Designing an antibody Fv against Cas2

How does an antibody grip a surface crowded with charge? This site on Cas2, a CRISPR-associated endoribonuclease from Bacillota, sets lysine-rich helices beside a short acidic stretch, with a few leucines and a methionine among them. A binder must accommodate both signs of charge, along with the greasy stems of the lysines.

Target sequence: MLVLVVYDINTKFKHGEKRLLKIGQKCHSYGRRVQNSTYECIVDQSEYLKLKKAILDIIEMEVDSVRFYNLGKNYRTKIEVYGLDNGIDVDDNLIF

Starting Fv: VH: QITLKESGPTLVKPTQTLTLTCTVSGFSLTRYVVHWIRQPPGKALEWLGVIFPDGSALYNAAFMSRLTITKDNSKNQVVLTMNNMDPVDTATYYCARHDDDATYLAYWGQGTLVTVSS VL: DIQMTQSPSSLSASVGDRVTITCKASQDIIDDLAWYQQKPGKAPKLLIYDASSRHTGVPDRFSGSGYGTDFTFTISSLQPEDIATYFCQQDDDAMWTFGQGTKLEIK

A model of the two together, with the target as the first chain:
């Protein structure tokens, strides 16, 4: 399934720049960055729970936000891309 | 003030099911994860699993066949259930929460020793 | 699973000594390492996170360093209250693992 991870880290709050770095590192293990703070992760249920643990262990609940969008297995029909595509689609999963 | 406290039986017979309760205070189970960790006497800590704000859980693969973690948000309780206890499961059991600043466990319960013997 | 190997398993030192403990990961964990102090009958206390950052309220005699697979924890001048067992923990993988611990005693 594809899970879209979208995060907004308050870098002005205590250790925020390090949290931003760490979240990007964890997401990179499961997917590719498609926008500045947006990852497309192709995962099974076990990998999704591991990714969720990694991110929720980092964020500051009072000042940061994260969203997990589960687009399912048939995610190609739910994604349209226009303009510059910064992501790498190794198996042509993106839909224009 | 953030606190966690483990409670439950201190003696369990082999093959029985262990049930431990972690009672939390000073934070919401709808916002924070809670981990379970154990420590066999004289041995390393073992991470057992975590329960998420939405009530789903992730388990250590070594225990997942007999381990269940649940919670009741309104009672501020996280419950660990471990089936088919064996003498090797004798350990001090902790619940813990990460710090607000970083990925690490800063808030621990006092622990409860569970002995598995006939 | 990522294995964490500490050395030494026990250590005896005098007050004022510099104490060094090492932790080796079975694979590259970048700086995703924490150090804990545990006194007998008590829960672990976090000292160092992200390999080198001191937790709030931790005295500056405690320090950590390392990157990749080899990590070092140091007490620059041992105090009597530092009698404890010390553990490393990796958080690079969601399946957290801990070192076997180093028991520190004062002679």
């Amino acid at each position: 399934m594809l899970v879209l991870v979208v995060y907004d880290i308050n870098t002005k709050f205590k250790h925020g720049e390090k949290r931003l770095l760490k979240i990007g590192q964890k997401c990179h293990s499961y997917g590719r960055r498609v926008q500045n703070s947006t990852y497309e992760c192709i995962v099974d249920q076990s990998e999704y729970l591991k990714l969720k643990k990694a991110i929720l262990d980092i964020i500051e609940m009072e000042v940061d936000s994260v969203r997990f969008y589960n687009l399912g297995k048939n995610y190609r029909t739910k994604i349209e891309v226009y303009g510059l595509d910064n992501g790498i689609d190794v198996d042509d999963n993106l839909i224009f | 003030q953030i606190t966690l406290k483990e409670s439950g039986p201190t003696l369990v017979k082999p093959t029985q099911t262990l049930t431990l309760t972690c009672t939390v205070s000073g934070f919401s189970l709808t916002r924070y994860v809670v981990h379970w960790i154990r420590q066999p006497p004289g041995k390393a800590l073992e991470w057992l699993g975590v329960i998420f704000p939405d009530g789903s859980a992730l388990y250590n693969a070594a225990f997942m066949s007999r381990l269940t973690i649940t919670k009741d948000n309104s009672k501020n309780q996280v419950v660990l259930t471990m089936n088919n206890m064996d003498p090797v499961d004798t350990a001090t059991y902790y619940c813990a929460r990460h710090d607000d600043d970083a990925t690490y466990l800063a808030y621990w319960g006092q622990g409860t020793l569970v002995t598995v013997s006939s | 699973d990522i294995q964490m190997t500490q050395s030494p398993s026990s250590l005896s030192a005098s007050v004022g000594d510099r104490v060094t403990i090492t932790c080796k990961a079975s694979q590259d964990i970048i700086d995703d390492l924490a150090w804990y102090q545990q006194k007998p009958g008590k829960a672990p206390k976090l000292l160092i996170y992200d390999a080198s950052s001191r937790h709030t309220g931790v005295p500056d005699r405690f320090s950590g360093s390392g990157y990749g697979t080899d990590f070092t924890f140091t007490i620059s001048s041992l105090q009597p209250e530092d009698i404890a067992t010390y553990f490393c923990q990796q958080d690079d993988d969601a399946m957290w693992t801990f070192g076997q611990g180093t028991k520190l005693e004062i002679k």

All structures and outcomes here are a model's predictions, plausible but untested by experiment. Binder residues carry H: or L: for the heavy or light chain, and target residues have no prefix. Numbering is sequential along each chain. Each mutant is built on and compared with the baseline, the best design so far.

1. What does H:L58H do to the starting design? Result: It is predicted to be very harmful. In CDR-H2, H:Leu58 lies against Leu49, Lys50 and Lys53 on a target helix, and with histidine the model cannot place the binder reliably. A polar ring is probably a poor substitute for leucine on this patch of hydrocarbon.

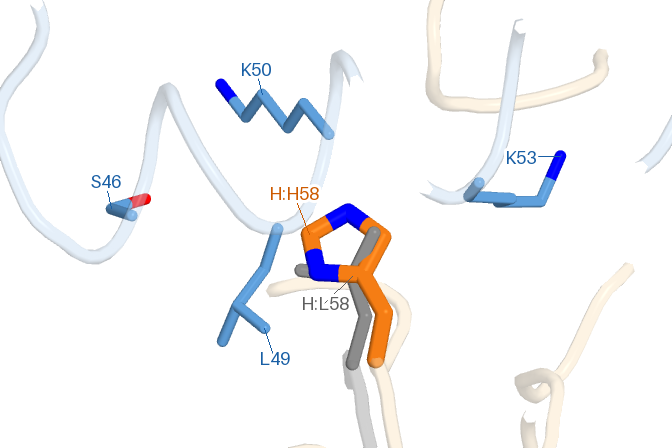
H:L58H beside Ser46, Leu49, Lys50 and Lys53, with the old side chain gray, the new one orange and target residues blue. These views use one predicted model apiece and draw its polar contacts as dashes; the text counts only contacts that most of the models share.

2. How do H:R31W, H:A102Y and L:M95L fare together? Result: The mutant ranks lower. In the baseline, H:Arg31 hydrogen-bonds to the backbone of Met61, while H:Ala102 and L:Met95 only graze Asp57 and Lys50, respectively. The mutant's pose is uncertain. Losing the arginine or adding bulky rings could be responsible, but the effects cannot be separated.

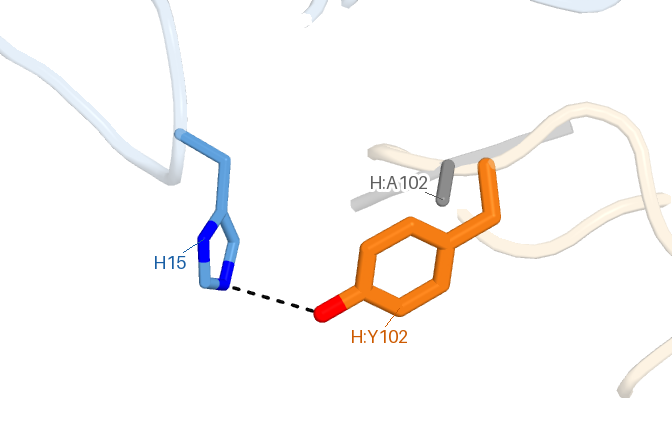
H:A102Y near the target's His15.

3. What follows from H:H98L, H:T103S and L:W96Y? Result: The set is predicted to be harmless but no improvement, so the baseline stays. All three original residues rest against Asp57. H:Leu98 keeps only a faint contact, H:Ser103 hydrogen-bonds to the Ile59 backbone, and L:Tyr96 preserves the packing against Lys53 and Asp57 while adding a hydrogen bond to the latter. L:Asp92 gains a salt bridge to Lys26, but H:Val33, H:His35 and H:Val50 lose contacts. The gains and losses appear to cancel.

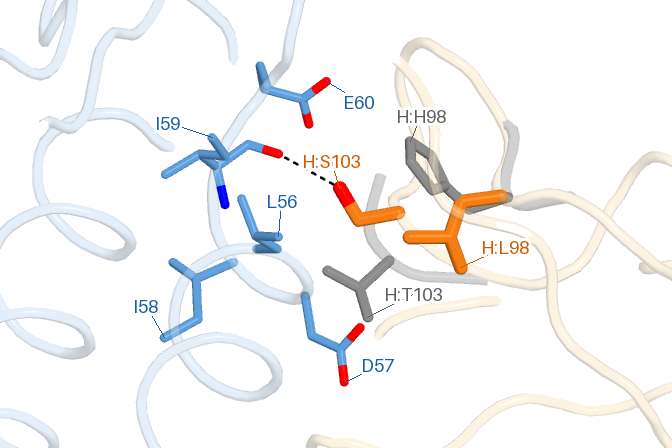
H:T103S and H:H98L beside target residues Leu56 to Glu60, with the old binder laid onto the new pose.

4. What about H:A102T alone? Result: The mutant is far less likely to bind, by the model. H:Ala102 in CDR-H3 hardly reaches Asp57, yet threonine leaves no dependable complex. The contacts do not explain this, and neither does size alone, since mutant 2 carries tyrosine here and suffers less.

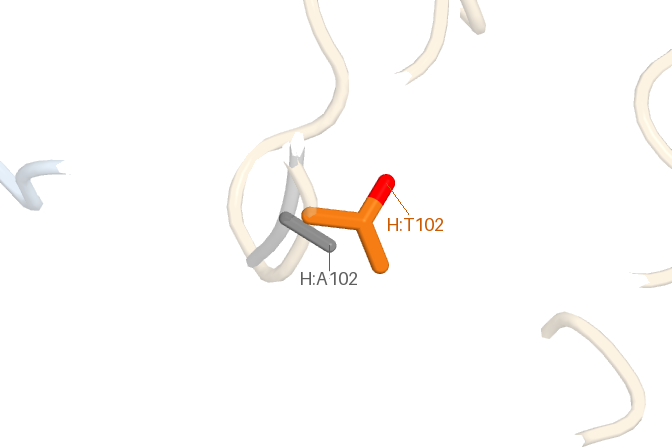
H:A102T, with no target residue close enough to be drawn.

5. Where do H:P53F, H:D54Q and L:D32Q leave the design? Result: It ranks lower. H:Pro53 only brushes Leu56, but H:Asp54 forms a salt bridge with Lys52, and L:Asp32 pairs with Lys22 and Lys26. The mutant has no settled pose. Glutamine lacks the charge that complements these lysines, a plausible cause, although replacing proline may also reshape CDR-H2.

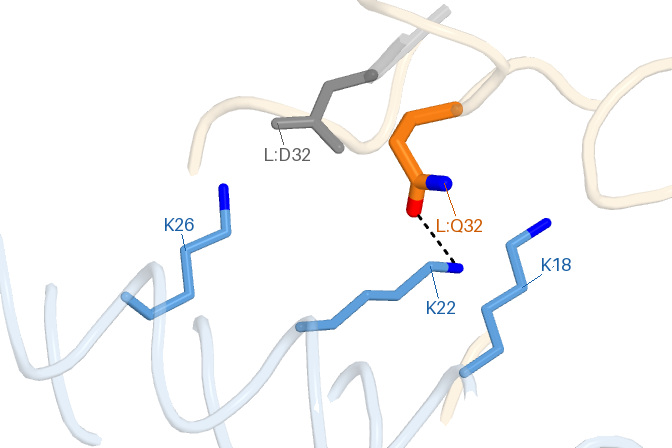
L:D32Q with the target's Lys18, Lys22 and Lys26.

6. What happens with H:H98V and L:D91G? Result: The pair is predicted to be helpful and becomes the baseline. H:Val98 sits against Asp57 as histidine does, and L:Gly91 keeps the hydrogen bond to Lys26, which needs only the binder's backbone. L:Asp92 gains a salt bridge to Lys26, while those from H:Asp101 to Lys14 and L:Asp31 to Lys22 disappear, as does the packing of L:Trp96 against Lys53. Smaller side chains may let the loops sit more comfortably, but neither change can be credited alone.

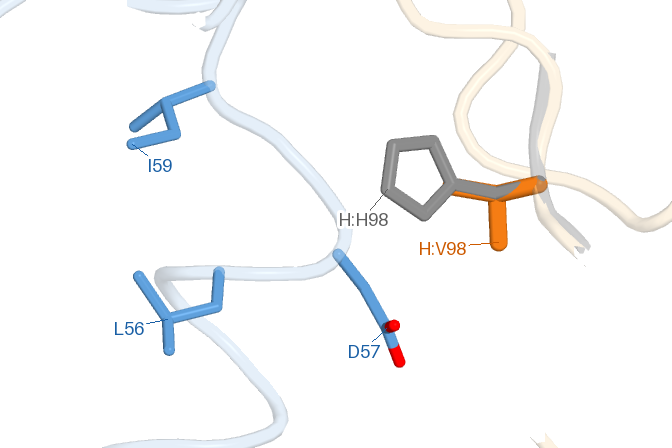
H:H98V with the target's Leu56, Asp57 and Ile59.

7. How does the baseline respond to H:R31H, H:L58Y and L:A94M? Result: The mutant ranks far lower. The changes affect H:Arg31's bond to the Met61 backbone, H:Leu58's helix contacts, and L:Ala94, which nestles against Lys50 and bonds through its backbone to Lys53. No trustworthy pose emerges. Tyrosine and methionine may crowd the same stretch of helix, and mutant 1 already suggests that H:Leu58 is hard to replace.

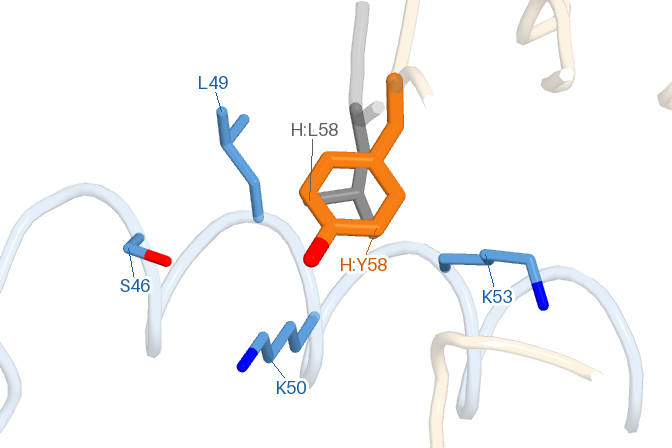
H:L58Y with the target's Ser46, Leu49, Lys50 and Lys53.

8. What is the effect of H:F52V with H:S56E? Result: It is predicted to be very harmful. The H:Phe52 ring spreads across Leu49, Lys52, Lys53 and Leu56, whereas H:Ser56 just skims Leu49 and Lys52. The model cannot settle on a complex for the mutant. Valine probably covers too little of this surface, though the glutamate may contribute.

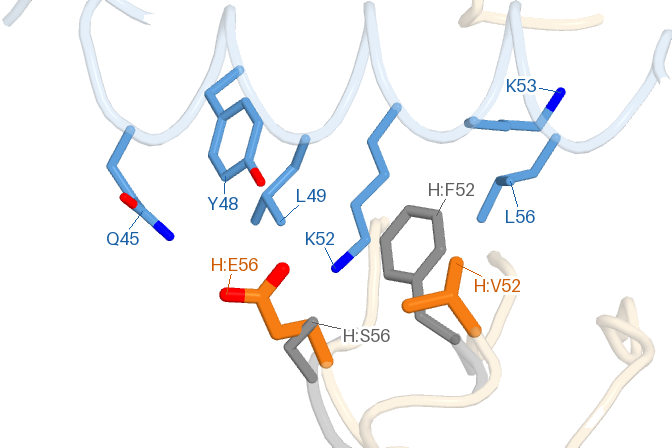
H:F52V and H:S56E near Leu49, Lys52, Lys53 and Leu56, with the mutant laid onto the earlier design's pose.

9. What comes of H:Y32W, H:Y104F and L:D32P? Result: Binding is far less likely, by the model. In the baseline, H:Tyr32 leans on Met61, H:Tyr104 grazes Lys22, and L:Asp32 pairs with Lys22 and Lys26. The mutant's placement is unreliable. Proline removes that charge and constrains the CDR-L1 backbone, making it a reasonable but unproven suspect.

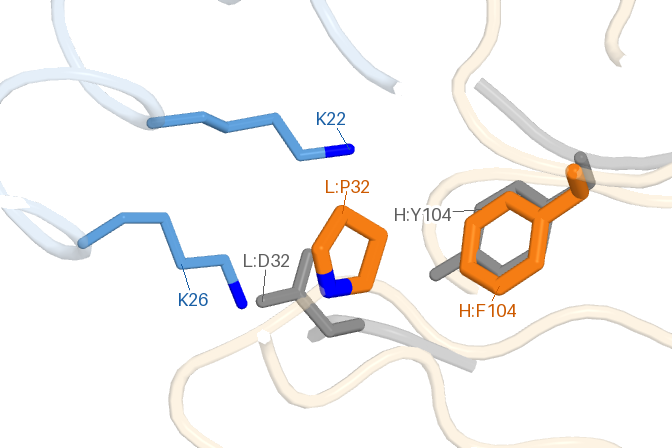
L:D32P and H:Y104F near Lys22 and Lys26, with the mutant laid onto the earlier design's pose.

10. How does H:T103G fare by itself? Result: It ranks higher and is carried forward. H:Thr103 presses against Asp57 and Ile58, which glycine scarcely reaches. L:Asp31 regains its salt bridge to Lys22, and L:Asp92 loses its own to Lys26. Since direct contact shrinks, the benefit may come from extra room or backbone freedom in CDR-H3.

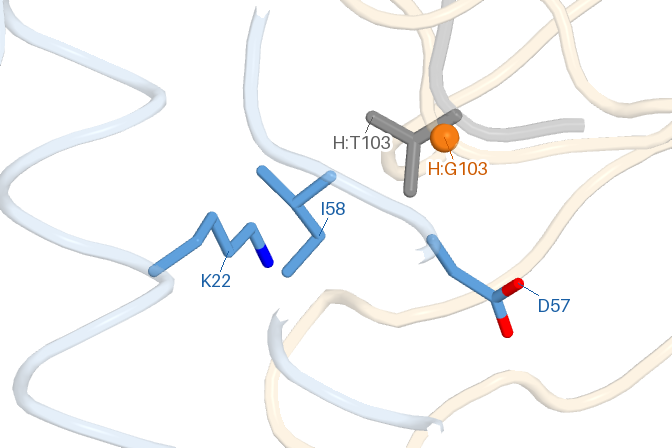
H:T103G with the target's Lys22, Asp57 and Ile58.

11. What do H:S56T, H:D100N and L:D92Y do together? Result: They are predicted to be very helpful, and all three enter the baseline. H:Asp100 bonds to the Met61 backbone but holds a negative charge close to Glu60. Neutral H:Asn100 still lies against Ile59 and Glu60, and hydrogen-bonds instead to the backbones of Leu56 and Ile59. H:Thr56 remains peripheral, and L:Tyr92 keeps the backbone bond to Lys26. Meanwhile Lys18 trades L:Asp31 for L:Asp50 and L:Ser53. Relief of repulsion, together with an amide that can donate hydrogen bonds, is the likeliest explanation, although no mutant isolates it.

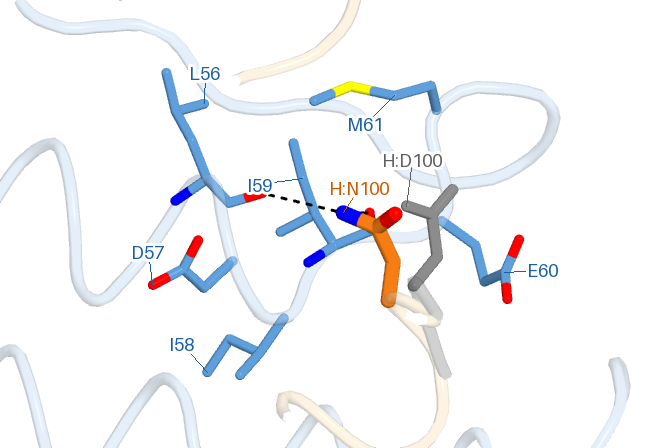
H:D100N beside target residues Leu56 to Met61.

12. What does L:S53T do? Result: It ranks about the same and is not kept. H-bonding to Lys18, present with L:Ser53, disappears with threonine, which makes no lasting target contact. L:Tyr49 gains a hydrogen bond to His15. Either this compensates or the serine's bond matters little.

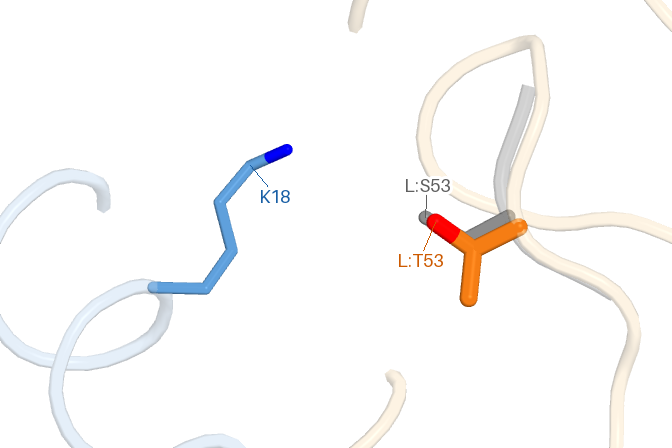
L:S53T with the target's Lys18.

13. How does H:D101M with L:G91D compare? Result: The mutant is far less likely to bind, by the model. H:Asp101 forms a salt bridge with Arg19 and hydrogen-bonds to His15 and, through its own backbone, to Glu60. Methionine retains only packing against Lys14 and His15. H:Asn100 also loses its packing against Glu60, as does L:Trp96 against Asp57. L:Asp91 adds a salt bridge to Lys26 but reverses part of mutant 6, so it may share the blame. Still, H:Asp101's polar network seems worth its closeness to the like-charged Glu60.

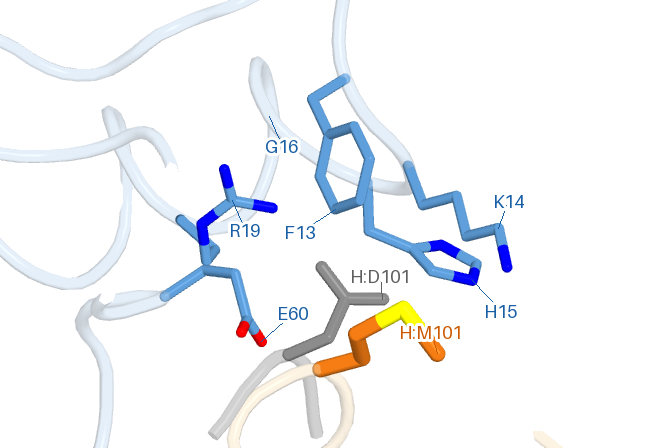
H:D101M with the target's Lys14, His15, Arg19 and Glu60.

14. What follows from H:F52L, L:I30S and L:A94S? Result: The mutant ranks far lower. H:Leu52 reaches Lys52 and Lys53 but loses phenylalanine's contact with Leu49. L:Ser94 exchanges alanine's backbone bond to Lys53 for a bond to the Lys50 backbone, and L:Ser30 is as marginal as isoleucine. Among other shifts, H:Asn100 and L:Trp96 stop packing against Glu60 and Asp57, respectively. A poorer fit along the helix is plausible, with no single change established as the cause.

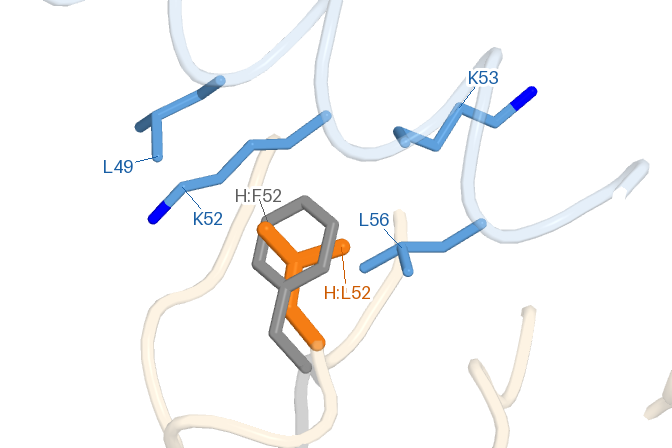
H:F52L with the target's Leu49, Lys52, Lys53 and Leu56.

15. And H:F52Y on its own? Result: It is predicted to be very harmful. Tyrosine keeps the ring's contacts with Leu49, Lys52 and Lys53, reaches Leu56, and adds hydrogen bonds to the backbones of Leu49 and Lys53. These richer contacts do not explain the drop. Perhaps burying a hydroxyl against the helix costs more in lost hydration than its bonds repay.

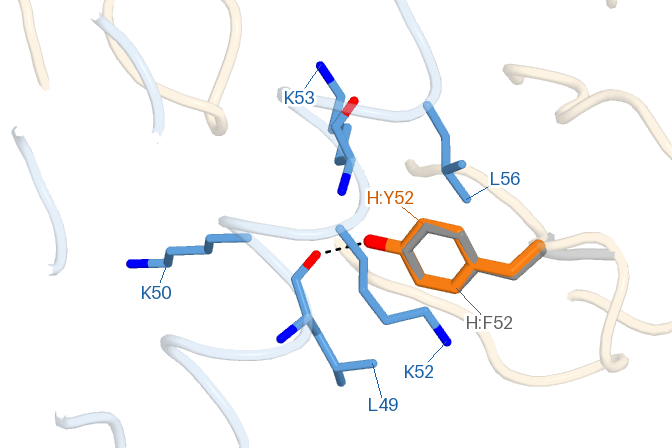
H:F52Y with the target's Leu49, Lys50, Lys52, Lys53 and Leu56.

16. What happens with H:F52N and L:Y49F? Result: The pair ranks far lower. The framework residue L:Tyr49 only brushes His15 and Lys18, while H:Phe52 covers Leu49, Lys52 and Lys53. The model finds no convincing arrangement for the mutant. Swapping that ring for a small polar amide is the likelier cause, given the position's sensitivity in mutant 15.

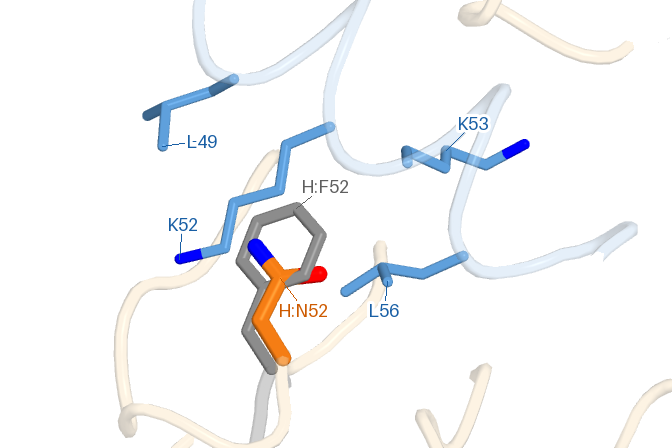
H:F52N near Leu49, Lys52, Lys53 and Leu56, with the mutant laid onto the earlier design's pose.

17. Where do H:L58Q, H:D101L and L:I30E leave the design? Result: It is far less likely to bind, by the model. Glutamine puts a polar group where H:Leu58 meets Leu49, Lys50 and Lys53, and leucine cannot reproduce H:Asp101's side-chain bonds to His15 and Arg19. L:Ile30 only skirts Lys22 and Gln25. With the new pose uncertain, the first two changes are suspects by analogy with mutants 1 and 13.

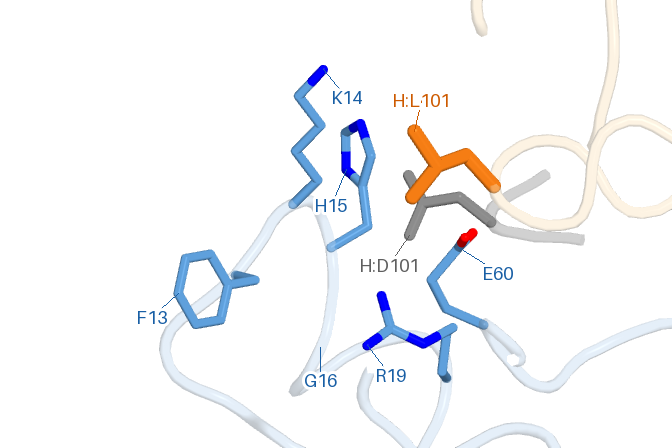
H:D101L with the target's Lys14, His15, Arg19 and Glu60.

The best design overall is mutant 11, which ranks far higher than the start and has a confidently predicted interface. It carries H:S56T, H:H98V, H:D100N, H:T103G, L:D91G and L:D92Y.

Final Fv: VH: QITLKESGPTLVKPTQTLTLTCTVSGFSLTRYVVHWIRQPPGKALEWLGVIFPDGTALYNAAFMSRLTITKDNSKNQVVLTMNNMDPVDTATYYCARVDNDAGYLAYWGQGTLVTVSS VL: DIQMTQSPSSLSASVGDRVTITCKASQDIIDDLAWYQQKPGKAPKLLIYDASSRHTGVPDRFSGSGYGTDFTFTISSLQPEDIATYFCQQGYDAMWTFGQGTKLEIK

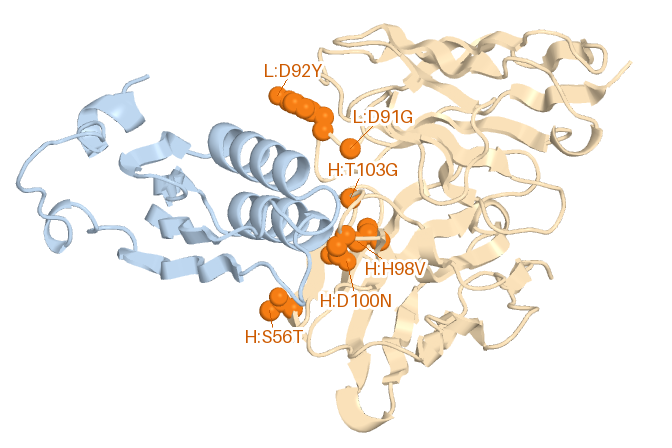
The whole final complex, with the target pale blue, the binder pale orange and side chains that differ from the start as orange spheres.

What, then, does this target want? Along the helix from Leu49 to Asp57, the predictions favor closely fitted nonpolar side chains: phenylalanine at H:52 and leucine at H:58, accompanied by the small L:Ala94 and the aromatic L:Trp96. They favor carboxylates facing positive charge, with H:Asp54 at Lys52, H:Asp101 at Arg19, and L:Asp31, L:Asp32 and L:Asp50 along the row of Lys18, Lys22 and Lys26.

Near Asp57 and Glu60, they favor compact, neutral CDR-H3 residues. Single changes support glycine at H:103 and alanine at H:102 over threonine, whereas valine at H:98 and asparagine at H:100 are supported only in combination, as is glycine at L:91.

The predictions argue against adding polarity or altering size at H:52 and H:58, and against stripping the charge from L:Asp32 or H:Asp101, though that last evidence comes from combined changes. They also caution against choosing a side chain simply because it makes more contacts.